Reading a nanobody interface with Arabidopsis At2g17695

The starting design is a 115-residue nanobody that sits against strands of the UPF0548 protein At2g17695 from Arabidopsis thaliana and reaches across to a neighboring helix.

Starting nanobody: QLQLVESGGGLVQAGGSMRLSCAASRNIIIDLMGWHRQAPGKQRELVAKIVLKNPYYADSVKGRFTISRDNTKNTVYLQMNSLKVEDTAVYYCAAYINVTGEYYWGQGTQVTVSS

Target: MVFLSWGRPSSEQQQQVINKTGTFNYDNKYRGVSSRSIAKLKEDSEIDKDGFLINHARVLVGSGRESYEKGKKALQNWKHFGMDWAFVDPATPVETGKKFCICVKEVLPWVMLPLQVVYVDESRKSRKGPAHFGYGSGTLQGHLLAGEEKFSIELDGNGEVWYEITSFSKPAHFLSFLGYPYVKLRQKHFARHSSEAVLKHVNAS

This is the structural model for those sequences.
């Protein structure tokens, strides 16, 4: 099943998708695996054997604690979806177990892609030291892809603030399978626009 | 492809001042510019950097060193005051560019502080 809307999806349409969707559409052994480092993901032969494509982007967005807190707030308010062709309902809490839609405009229709938050990770080693905030979401039945994606903000030991997108995914529908080169291009396009949105938000005066 | 050209190093007496400069060879957007140093027998360490528009300093140099940047010339400066013998090191200019995802390094300039 594919969830479409001719116009910009309403909150009611998104809730109907959430009510109709099923469970995760990828193997339970991969639940939470997006939380691993990119090095660990690339070393895992099972991911490759099961047909997943790994995507990774890591972008410098600021420095110091203030930039980190702005970046964390940006993720919590869905500002990493700050673009004209994709959105998440900004009222959505970033909480483990929350089901939500990513709404994407494709040529003519909007596609509503159901996901569920799998984990929310936050760490702070000290008041001055490194900090990390991130969440991962997994695809549900009716999503065009099967997999998991992590979004995170990190304040590292050098005081640099990084926005990171890590995902593994594969086609879950014959249309995404047939159009997979286009899907790969759109994933790269999203990573670039998402990174630009976060960078802009963190550095707005 | 990006070259960083350092200038300003040399010999100075303790308590003195010195200014380092580093210019990028191309007019492109550089998201981070800064300075690291490596003393004999030690690992390279951060001295100061500007990430976008925000400066950041290592604790050992706060209040003595000032970093500044001229974005129109893609040039970063390090003003070093109240120099100590322990500031003796090779100073390396660094730059990071989000578009390429890579760090770029200069060849280094020797700073020697005599007692």
């Amino acid at each position: 099943m594919v969830f479409l809307s001719w116009g910009r999806p309403s909150s009611e349409q998104q809730q109907q998708v959430i009510n109709k969707t099923g469970t995760f559409n990828y193997d339970n052994k991969y639940r939470g695996v997006s939380s691993r480092s990119i090095a660990k993901l690339k070393e895992d032969s099972e991911i490759d054997k099961d047909g997943f494509l790994i995507n990774h982007a890591r972008v410098l967005v600021g420095s110091g604690r203030e930039s980190y807190e702005k970046g964390k707030k940006a993720l919590q308010n869905w500002k990493h979806f700050g673009m004209d062709w994709a959105f998440v309902d900004p009222a959505t809490p970033v909480e483990t177990g929350k089901k939500f839609c990513i709404c994407v405009k494709e040529v003519l229709p909007w596609v509503m892609l159901p996901l569920q938050v799998v984990y929310v990770d936050e760490s702070r080693k000290s008041r001055k030291g490194p900090a990390h905030f991130g969440y991962g979401s997994g695809t549900l039945q009716g999503h065009l892809l099967a997999g998991e994606e992590k979004f995170s903000i990190e304040l590292d030991g050098n005081g640099e603030v990084w926005y990171e997108i890590t995902s593994f995914s594969k086609p879950a529908h014959f249309l995404s399978f047939l159009g997979y080169p286009y899907v790969k291009l759109r994933q790269k396009h999203f990573a670039r626009h998402s990174s630009e949105a976060v960078l802009k938000h963190v550095n707005a005066s | 492809q990006l070259q960083l050209v350092e200038s300003g190093g040399g010999l100075v007496q303790a308590g003195g001042s010195m200014r380092l400069s580093c210019a990028a060879s191309r007019n492109i957007i550089i998201d981070l510019m800064g300075w690291h140093r490596q003393a004999p027998g030690k690992q390279r360490e951060l001295v100061a950097k500007i990430v976008l528009k925000n400066p950041y300093y290592a604790d050992s140099v706060k209040g003595r060193f000032t970093i500044s940047r001229d974005n129109t010339k893609n040039t970063v400066y390090l003003q070093m005051n109240s120099l100590k013998v322990e500031d003796t090191a090779v100073y390396y200019c660094a730059a990071y560019i989000n578009v390429t995802g890579e760090y770029y390094w200069g060849q280094g300039t020797q700073v020697t502080v005599s007692s």

All structures and binding effects here are model predictions, and experiments might show something different. Numbering runs sequentially along each chain and follows no antibody scheme.

The binder's Leu32, Val51, Tyr96 and Asn98 gather around target Leu60. Nearby, binder Lys49 forms a salt bridge with target Glu160, to which binder Tyr103 also hydrogen-bonds, while binder Leu52 rests on target Asn203 in the helix. Each mutant is compared with the reference, the best design so far, beginning with this one.

What does K49Q in CDR2 do? It ranks far worse. Lys49 pairs with target Glu160 and hydrogen-bonds to the backbone of target Asn158, whereas the glutamine mutant has no reliable modelled position. Glutamine can donate hydrogen bonds but is neutral, so the missing charge is a likely cause.

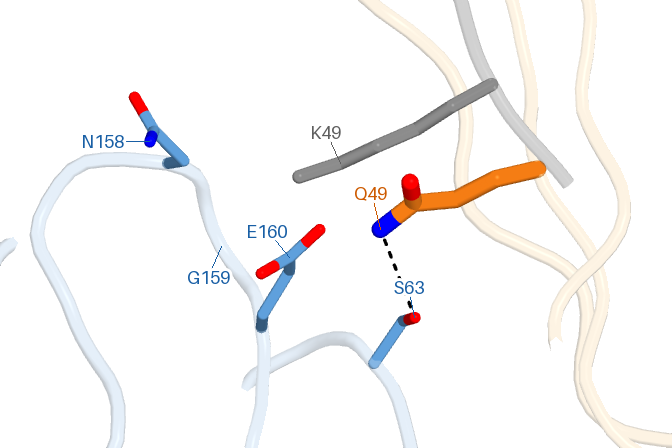
K49Q is shown with the old side chain in gray, the new one in orange, and target Ser63, Asn158, Gly159 and Glu160 in blue. These views use one predicted model apiece and draw its polar contacts as dashes; some don't hold up in repeat predictions, and the text doesn't count them.

How does K49R compare with the starting design? This mutant is predicted to bind more weakly. Arginine keeps the charge that lysine offers target Glu160, which may explain why it costs less than glutamine. The complex is too uncertain to show why it falls short in this sequence.

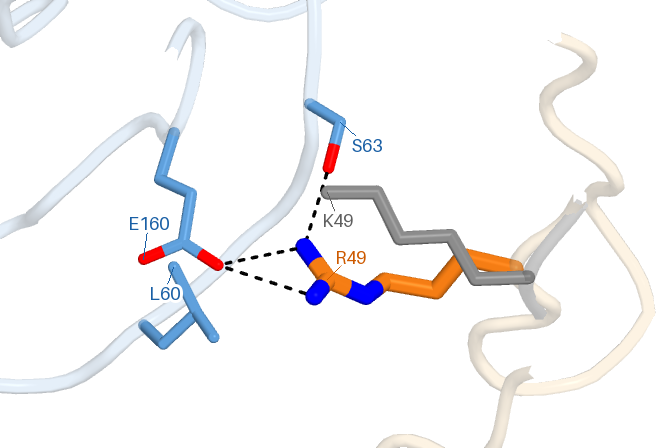
K49R appears near target Leu60, Ser63 and Glu160, with the old binder laid onto the new pose.

What follows from L52P, also in CDR2? The calculation strongly disfavors it. Leucine lies against target Asn203, but the mutant cannot be placed with confidence. Proline is shorter and restricts the backbone, which this version of the binder may accommodate poorly.

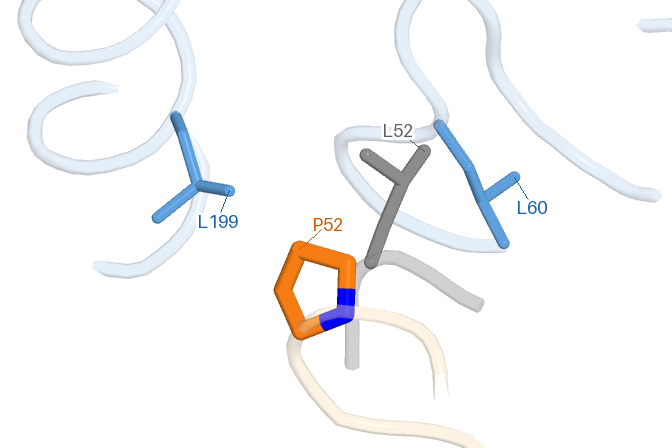
L52P is drawn with target Leu60 and Leu199, the old binder superimposed on the new pose.

What if L52P comes with G101Q and Y103R in CDR3? The combination ranks far better and becomes the reference. Pro52 keeps the contact with target Asn203, Gln101 grazes target Arg58 where glycine had no steady partner, and Arg103 replaces tyrosine's hydrogen bond to target Glu160 with a salt bridge. Binder Asn54 also gains a backbone hydrogen bond to target Ser63. The new charge pair is a plausible contributor, though neither CDR3 edit is tested alone. Proline's effect evidently depends on the surrounding sequence.

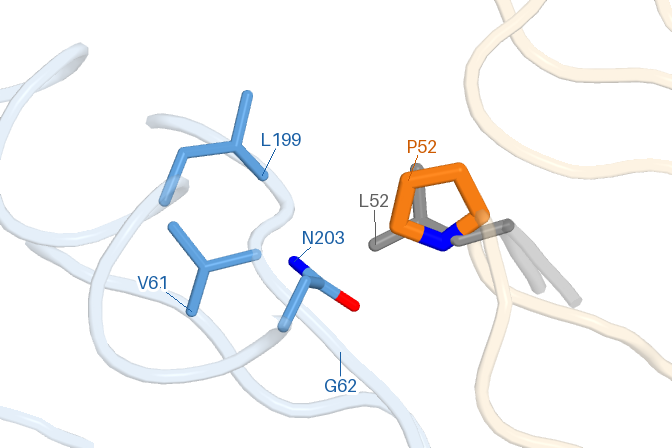
L52P is shown beside target Val61, Gly62, Leu199 and Asn203.

How do I29R and D31F in CDR1 fare together with V99L in CDR3? They make a much poorer predicted binder. In the reference, Ile29 and Val99 have no lasting target contact, and Asp31 only brushes target Leu60. Without a dependable structure for the mutant, the contacts cannot assign the loss to any one edit.

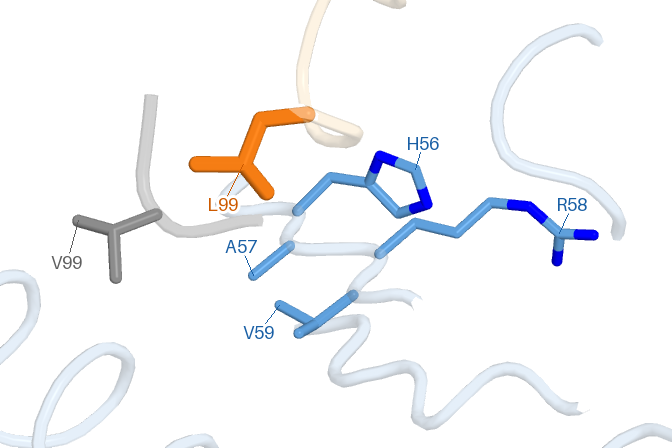
V99L appears with target His56, Ala57, Arg58 and Val59, the old binder overlaid on the new pose.

What is the effect of P52V? The ranking is about the same, and the reference keeps proline. Valine leans on target Asn203 as proline does. Binder Lys53 gains a hydrogen bond to that residue's backbone, while binder Val51 loses contact with target Ser63. In this background, either small nonpolar residue seems adequate.

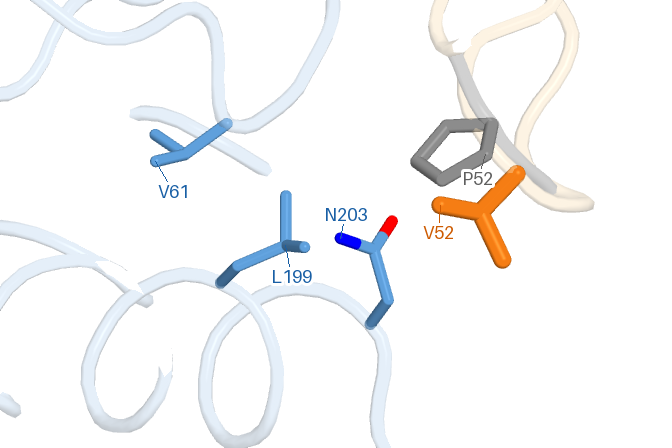
P52V is drawn near target Val61, Leu199 and Asn203.

And I29R by itself? It is predicted to bind more tightly and is carried forward. Where isoleucine has no steady partner, the long, positive arginine reaches Glu196 on the target helix and forms a salt bridge, the likely source of the gain. The earlier loss with this edit therefore probably arises from D31F, V99L or the combination.

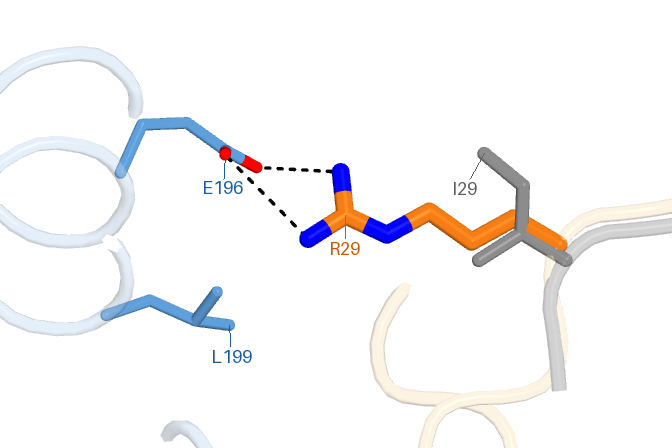
I29R is shown with target Glu196 and Leu199.

Where does Y56T in CDR2 rank? It ranks worse than the reference. Tyrosine spreads over target Ser63, Gly64 and Gly159, and of these threonine reaches only Ser63, though it adds a hydrogen bond there. Binder Lys53 picks up contact with target Asn203, but binder Lys49 no longer packs against target Glu160. Glycines leave backbone exposed for a flat ring to cover, and the new bond apparently does not repay the lost coverage.

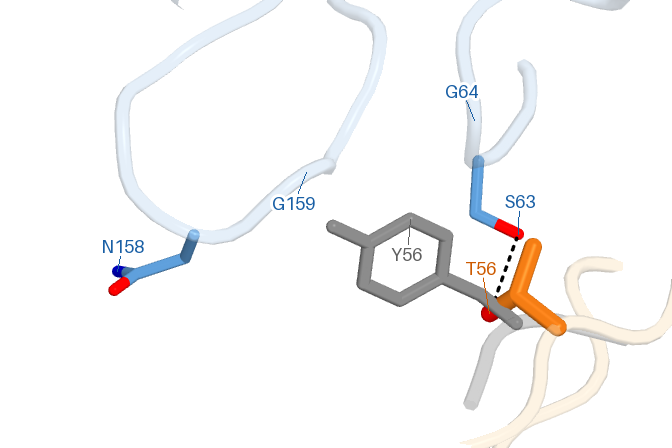
Y56T appears beside target Ser63, Gly64, Asn158 and Gly159.

What does K49R do in the present reference? Here the calculation favors it, and it is kept. Arginine retains lysine's interactions with target Glu160 and Asn158, lies against target Ser63, and adds hydrogen bonds to that serine and the backbone of target Gly159. Its broad guanidinium group suits such a cluster of oxygen atoms. That seems to outweigh the contacts lost from binder Val51 and Asn54 to target Ser63, and from binder Tyr56 to target Gly159. Since the same edit hurts the starting design, the intervening edits presumably let arginine settle here.

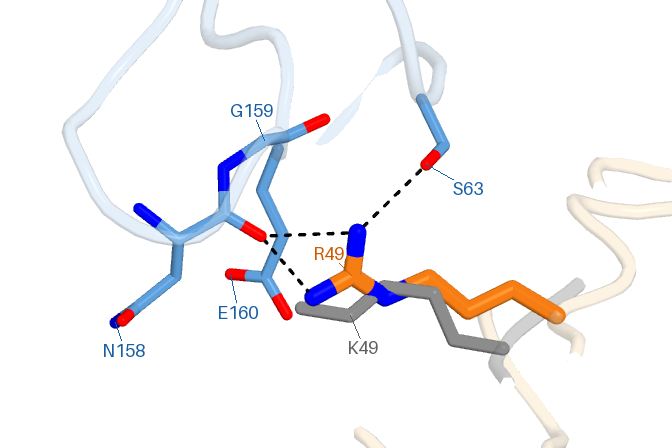
K49R is drawn among target Ser63, Asn158, Gly159 and Glu160.

How does CDR2 respond to V51F? Predicted binding is much weaker. Valine fits against target Leu60 and Gly62, and no trustworthy arrangement emerges with phenylalanine. A target glycine allows a close approach, which may leave too little room for a large ring.

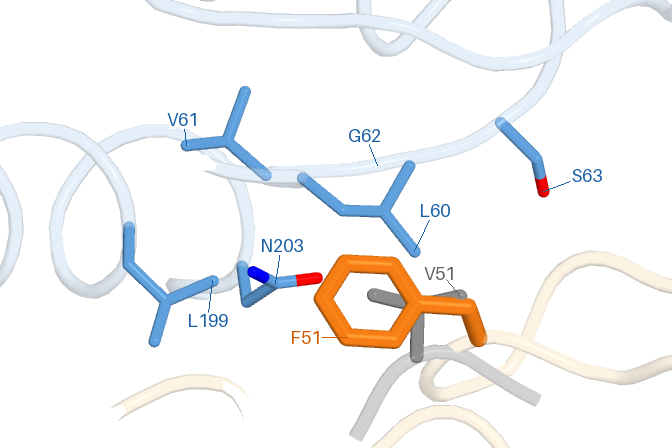
V51F is shown with target Leu60, Val61, Gly62, Ser63, Leu199 and Asn203.

What about N98Y in CDR3? It is heavily disfavored by the calculation. Asparagine nestles against target Val59 and Leu60 and hydrogen-bonds to the latter's backbone. The mutant's placement is uncertain, but tyrosine is probably too long to reproduce the bond made by a short amide.

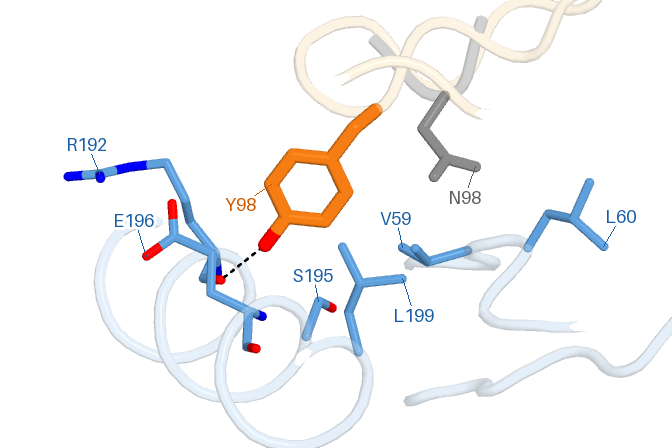
N98Y appears near target Val59, Leu60, Arg192, Ser195, Glu196 and Leu199.

What happens with N54E in CDR2? This mutant ranks far worse. Asn54 touches and hydrogen-bonds to target Asn203, while glutamate yields no convincing complex. Its extra length, negative charge and inability to donate a side-chain hydrogen bond could each upset the pairing of amides.

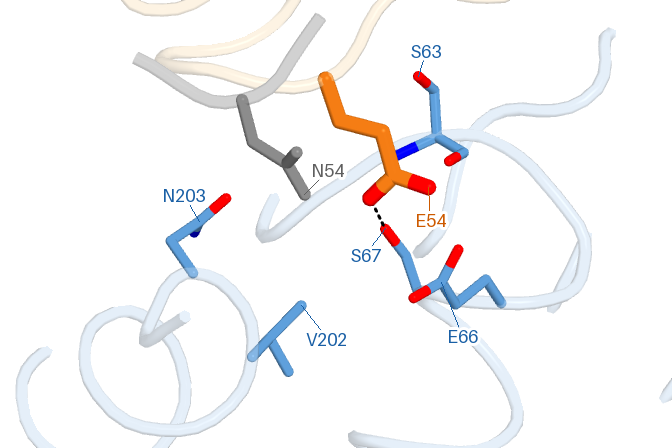
N54E is drawn with target Ser63, Glu66, Ser67, Val202 and Asn203.

What comes of combining R49K, V51F and V99L? The result is a far poorer predicted binder. Lysine keeps target Asn158 and Glu160 but gives up arginine's bonds to Ser63 and Gly159, and Leu99, like valine, finds no steady partner. Phe51 extends beyond valine's footprint to target Val61, Ser63, Leu199 and Asn203, with a backbone hydrogen bond to Ser63. Binder Asn54 and Gln101 also gain hydrogen bonds. However, binder Pro52 leaves target Asn203, and binder Tyr56 trades target Ser63 and Gly64 for Gly159. The ring may gain its contacts by displacing its neighbors, which would fit the outcome of V51F alone, although the edits' shares cannot be separated here.

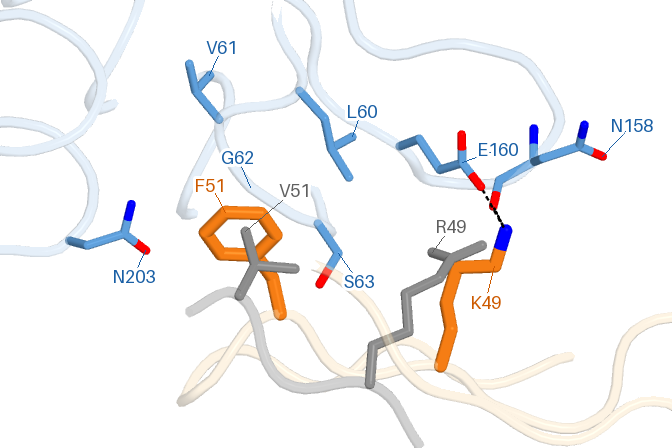
V51F and R49K are shown with target Leu60 through Ser63, Asn158, Glu160 and Asn203.

How does a mutant carrying R49Q, Y96M and N98M do? It is predicted to bind far more weakly. The edits remove the charge facing target Glu160, the ring against target Leu60 and Trp162, and the amide bonded to the Leu60 backbone. Any of these could matter, and the modelled complex is too doubtful to distinguish them.

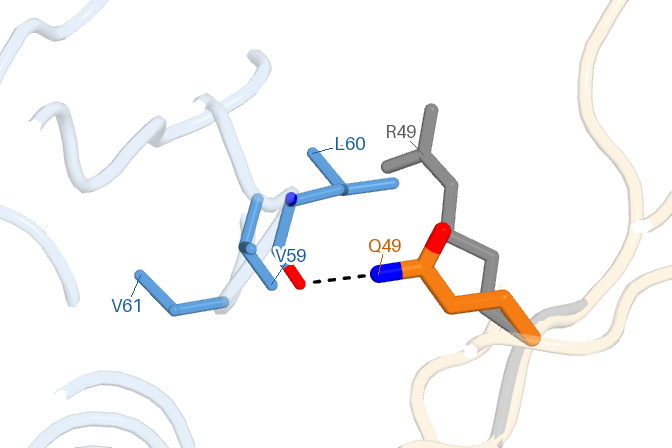
R49Q appears with target Val59, Leu60 and Val61, the old binder laid over the new pose.

What does N98M do alone? It ranks far below the reference. Methionine still touches target Val59 but loses Leu60 and its backbone hydrogen bond, reaching instead to target Ser195, Glu196 and Leu199. The binder shifts, so that its Val51 leaves target Leu60 and meets Asn203, and its Arg49 loses the bond to target Asn158. Together with N98Y, this suggests that the short amide holds the nanobody in register on the strand.

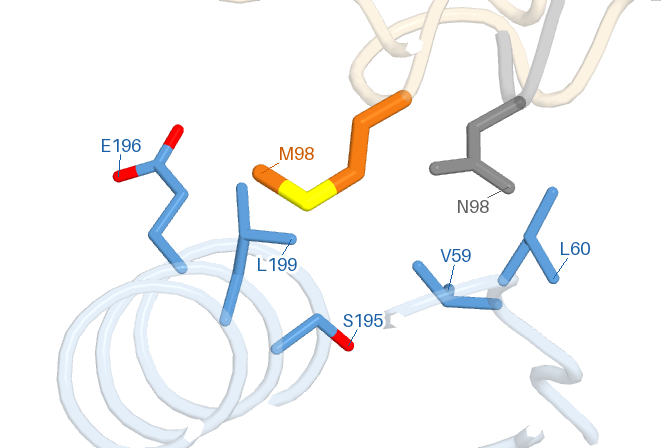
N98M is drawn beside target Val59, Leu60, Ser195, Glu196 and Leu199.

How is N54H judged? The calculation disfavors it by a wide margin. Histidine stays against target Asn203 but lacks asparagine's hydrogen bond. Binder Arg49 and Val51 gain contact with target Gly159 and Ser63, respectively, yet the arginine loses its salt bridge to target Glu160, and binder Tyr56 lifts off target Ser63 and Gly64. As with glutamate, a larger residue seems unable to copy asparagine's geometry.

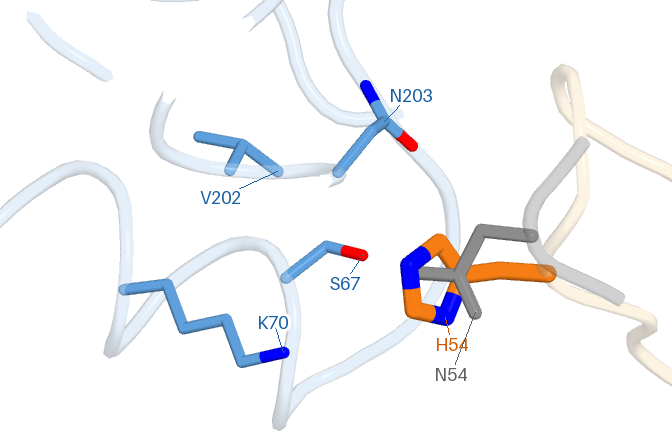
N54H is shown near target Ser67, Lys70, Vals202 and Asn203.

What results from V51Q? Binding is expected to be much weaker. No reliable structure shows what replaces valine's contacts with target Leu60 and Gly62. Since polar glutamine and aromatic phenylalanine both fare badly, the position probably needs a side chain that is compact as well as nonpolar.

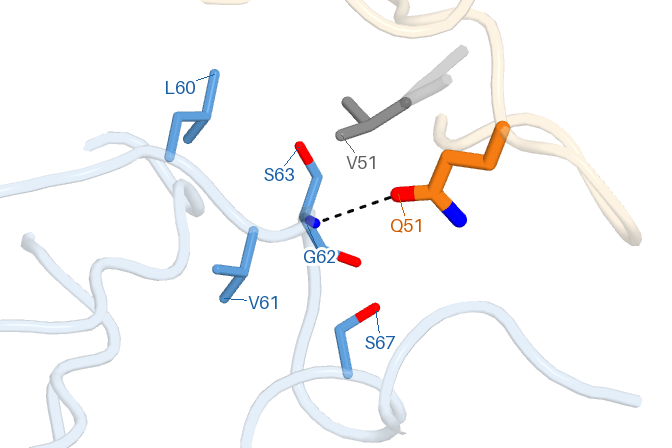
V51Q appears with target Leu60, Val61, Gly62, Ser63 and Ser67.

Where does Y96M in CDR3 stand on its own? It ranks far worse. Methionine touches target Leu60 and Trp162, as tyrosine does. Binder Leu32 loses contact with target Glu160, and binder Gln101 gains a hydrogen bond to the backbone of target Arg58. These modest changes do not explain so large a drop, though a rigid ring may fit the leucine and tryptophan better than a flexible chain.

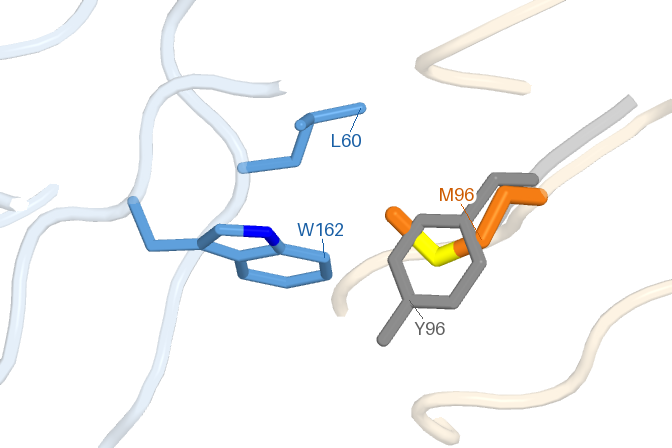
Y96M is drawn with target Leu60 and Trp162.

The best design overall carries I29R, K49R, L52P, G101Q and Y103R. It ranks far better than the start, and its interface is predicted with confidence.

Its sequence: QLQLVESGGGLVQAGGSMRLSCAASRNIRIDLMGWHRQAPGKQRELVARIVPKNPYYADSVKGRFTISRDNTKNTVYLQMNSLKVEDTAVYYCAAYINVTQERYWGQGTQVTVSS

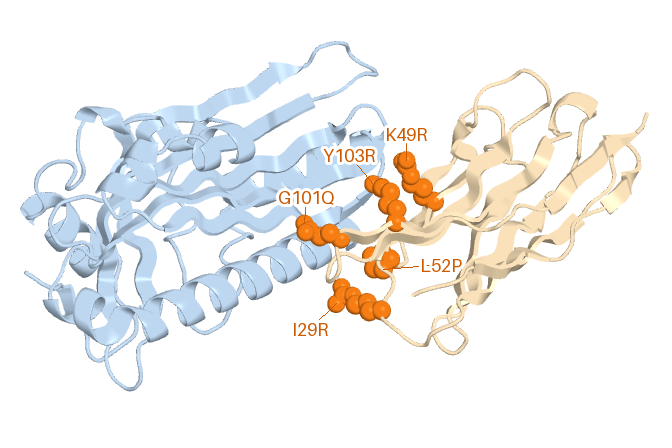
The whole complex shows the target in pale blue and the binder in pale orange, with side chains that differ from the start as orange spheres.

The predictions favor a binder that fits closely around target Leu60. That fit uses compact, nonpolar Val51, aromatic Tyr96 against target Trp162, and the short amide of Asn98 bonded to the strand's backbone, alongside the untested Leu32. In CDR2, they also favor the amide of Asn54 at target Asn203 and the ring of Tyr56 over target Ser63 and Gly64.

Around this center, the calculation prefers positive side chains facing the target's acids: binder Arg29 at Glu196, and binder Arg49 and Arg103 at Glu160, although Arg103 is assessed only in combination. Binder position 52 accepts proline or valine once the CDR3 edits are present. Both Pro52 and Arg49 are disfavored as lone edits to the start, so each needs judging in its full sequence. The changes to avoid, by these predictions, are neutralizing binder position 49, enlarging 51, replacing the asparagines at 54 and 98, and removing the rings at 56 and 96, even when the replacement makes new contacts.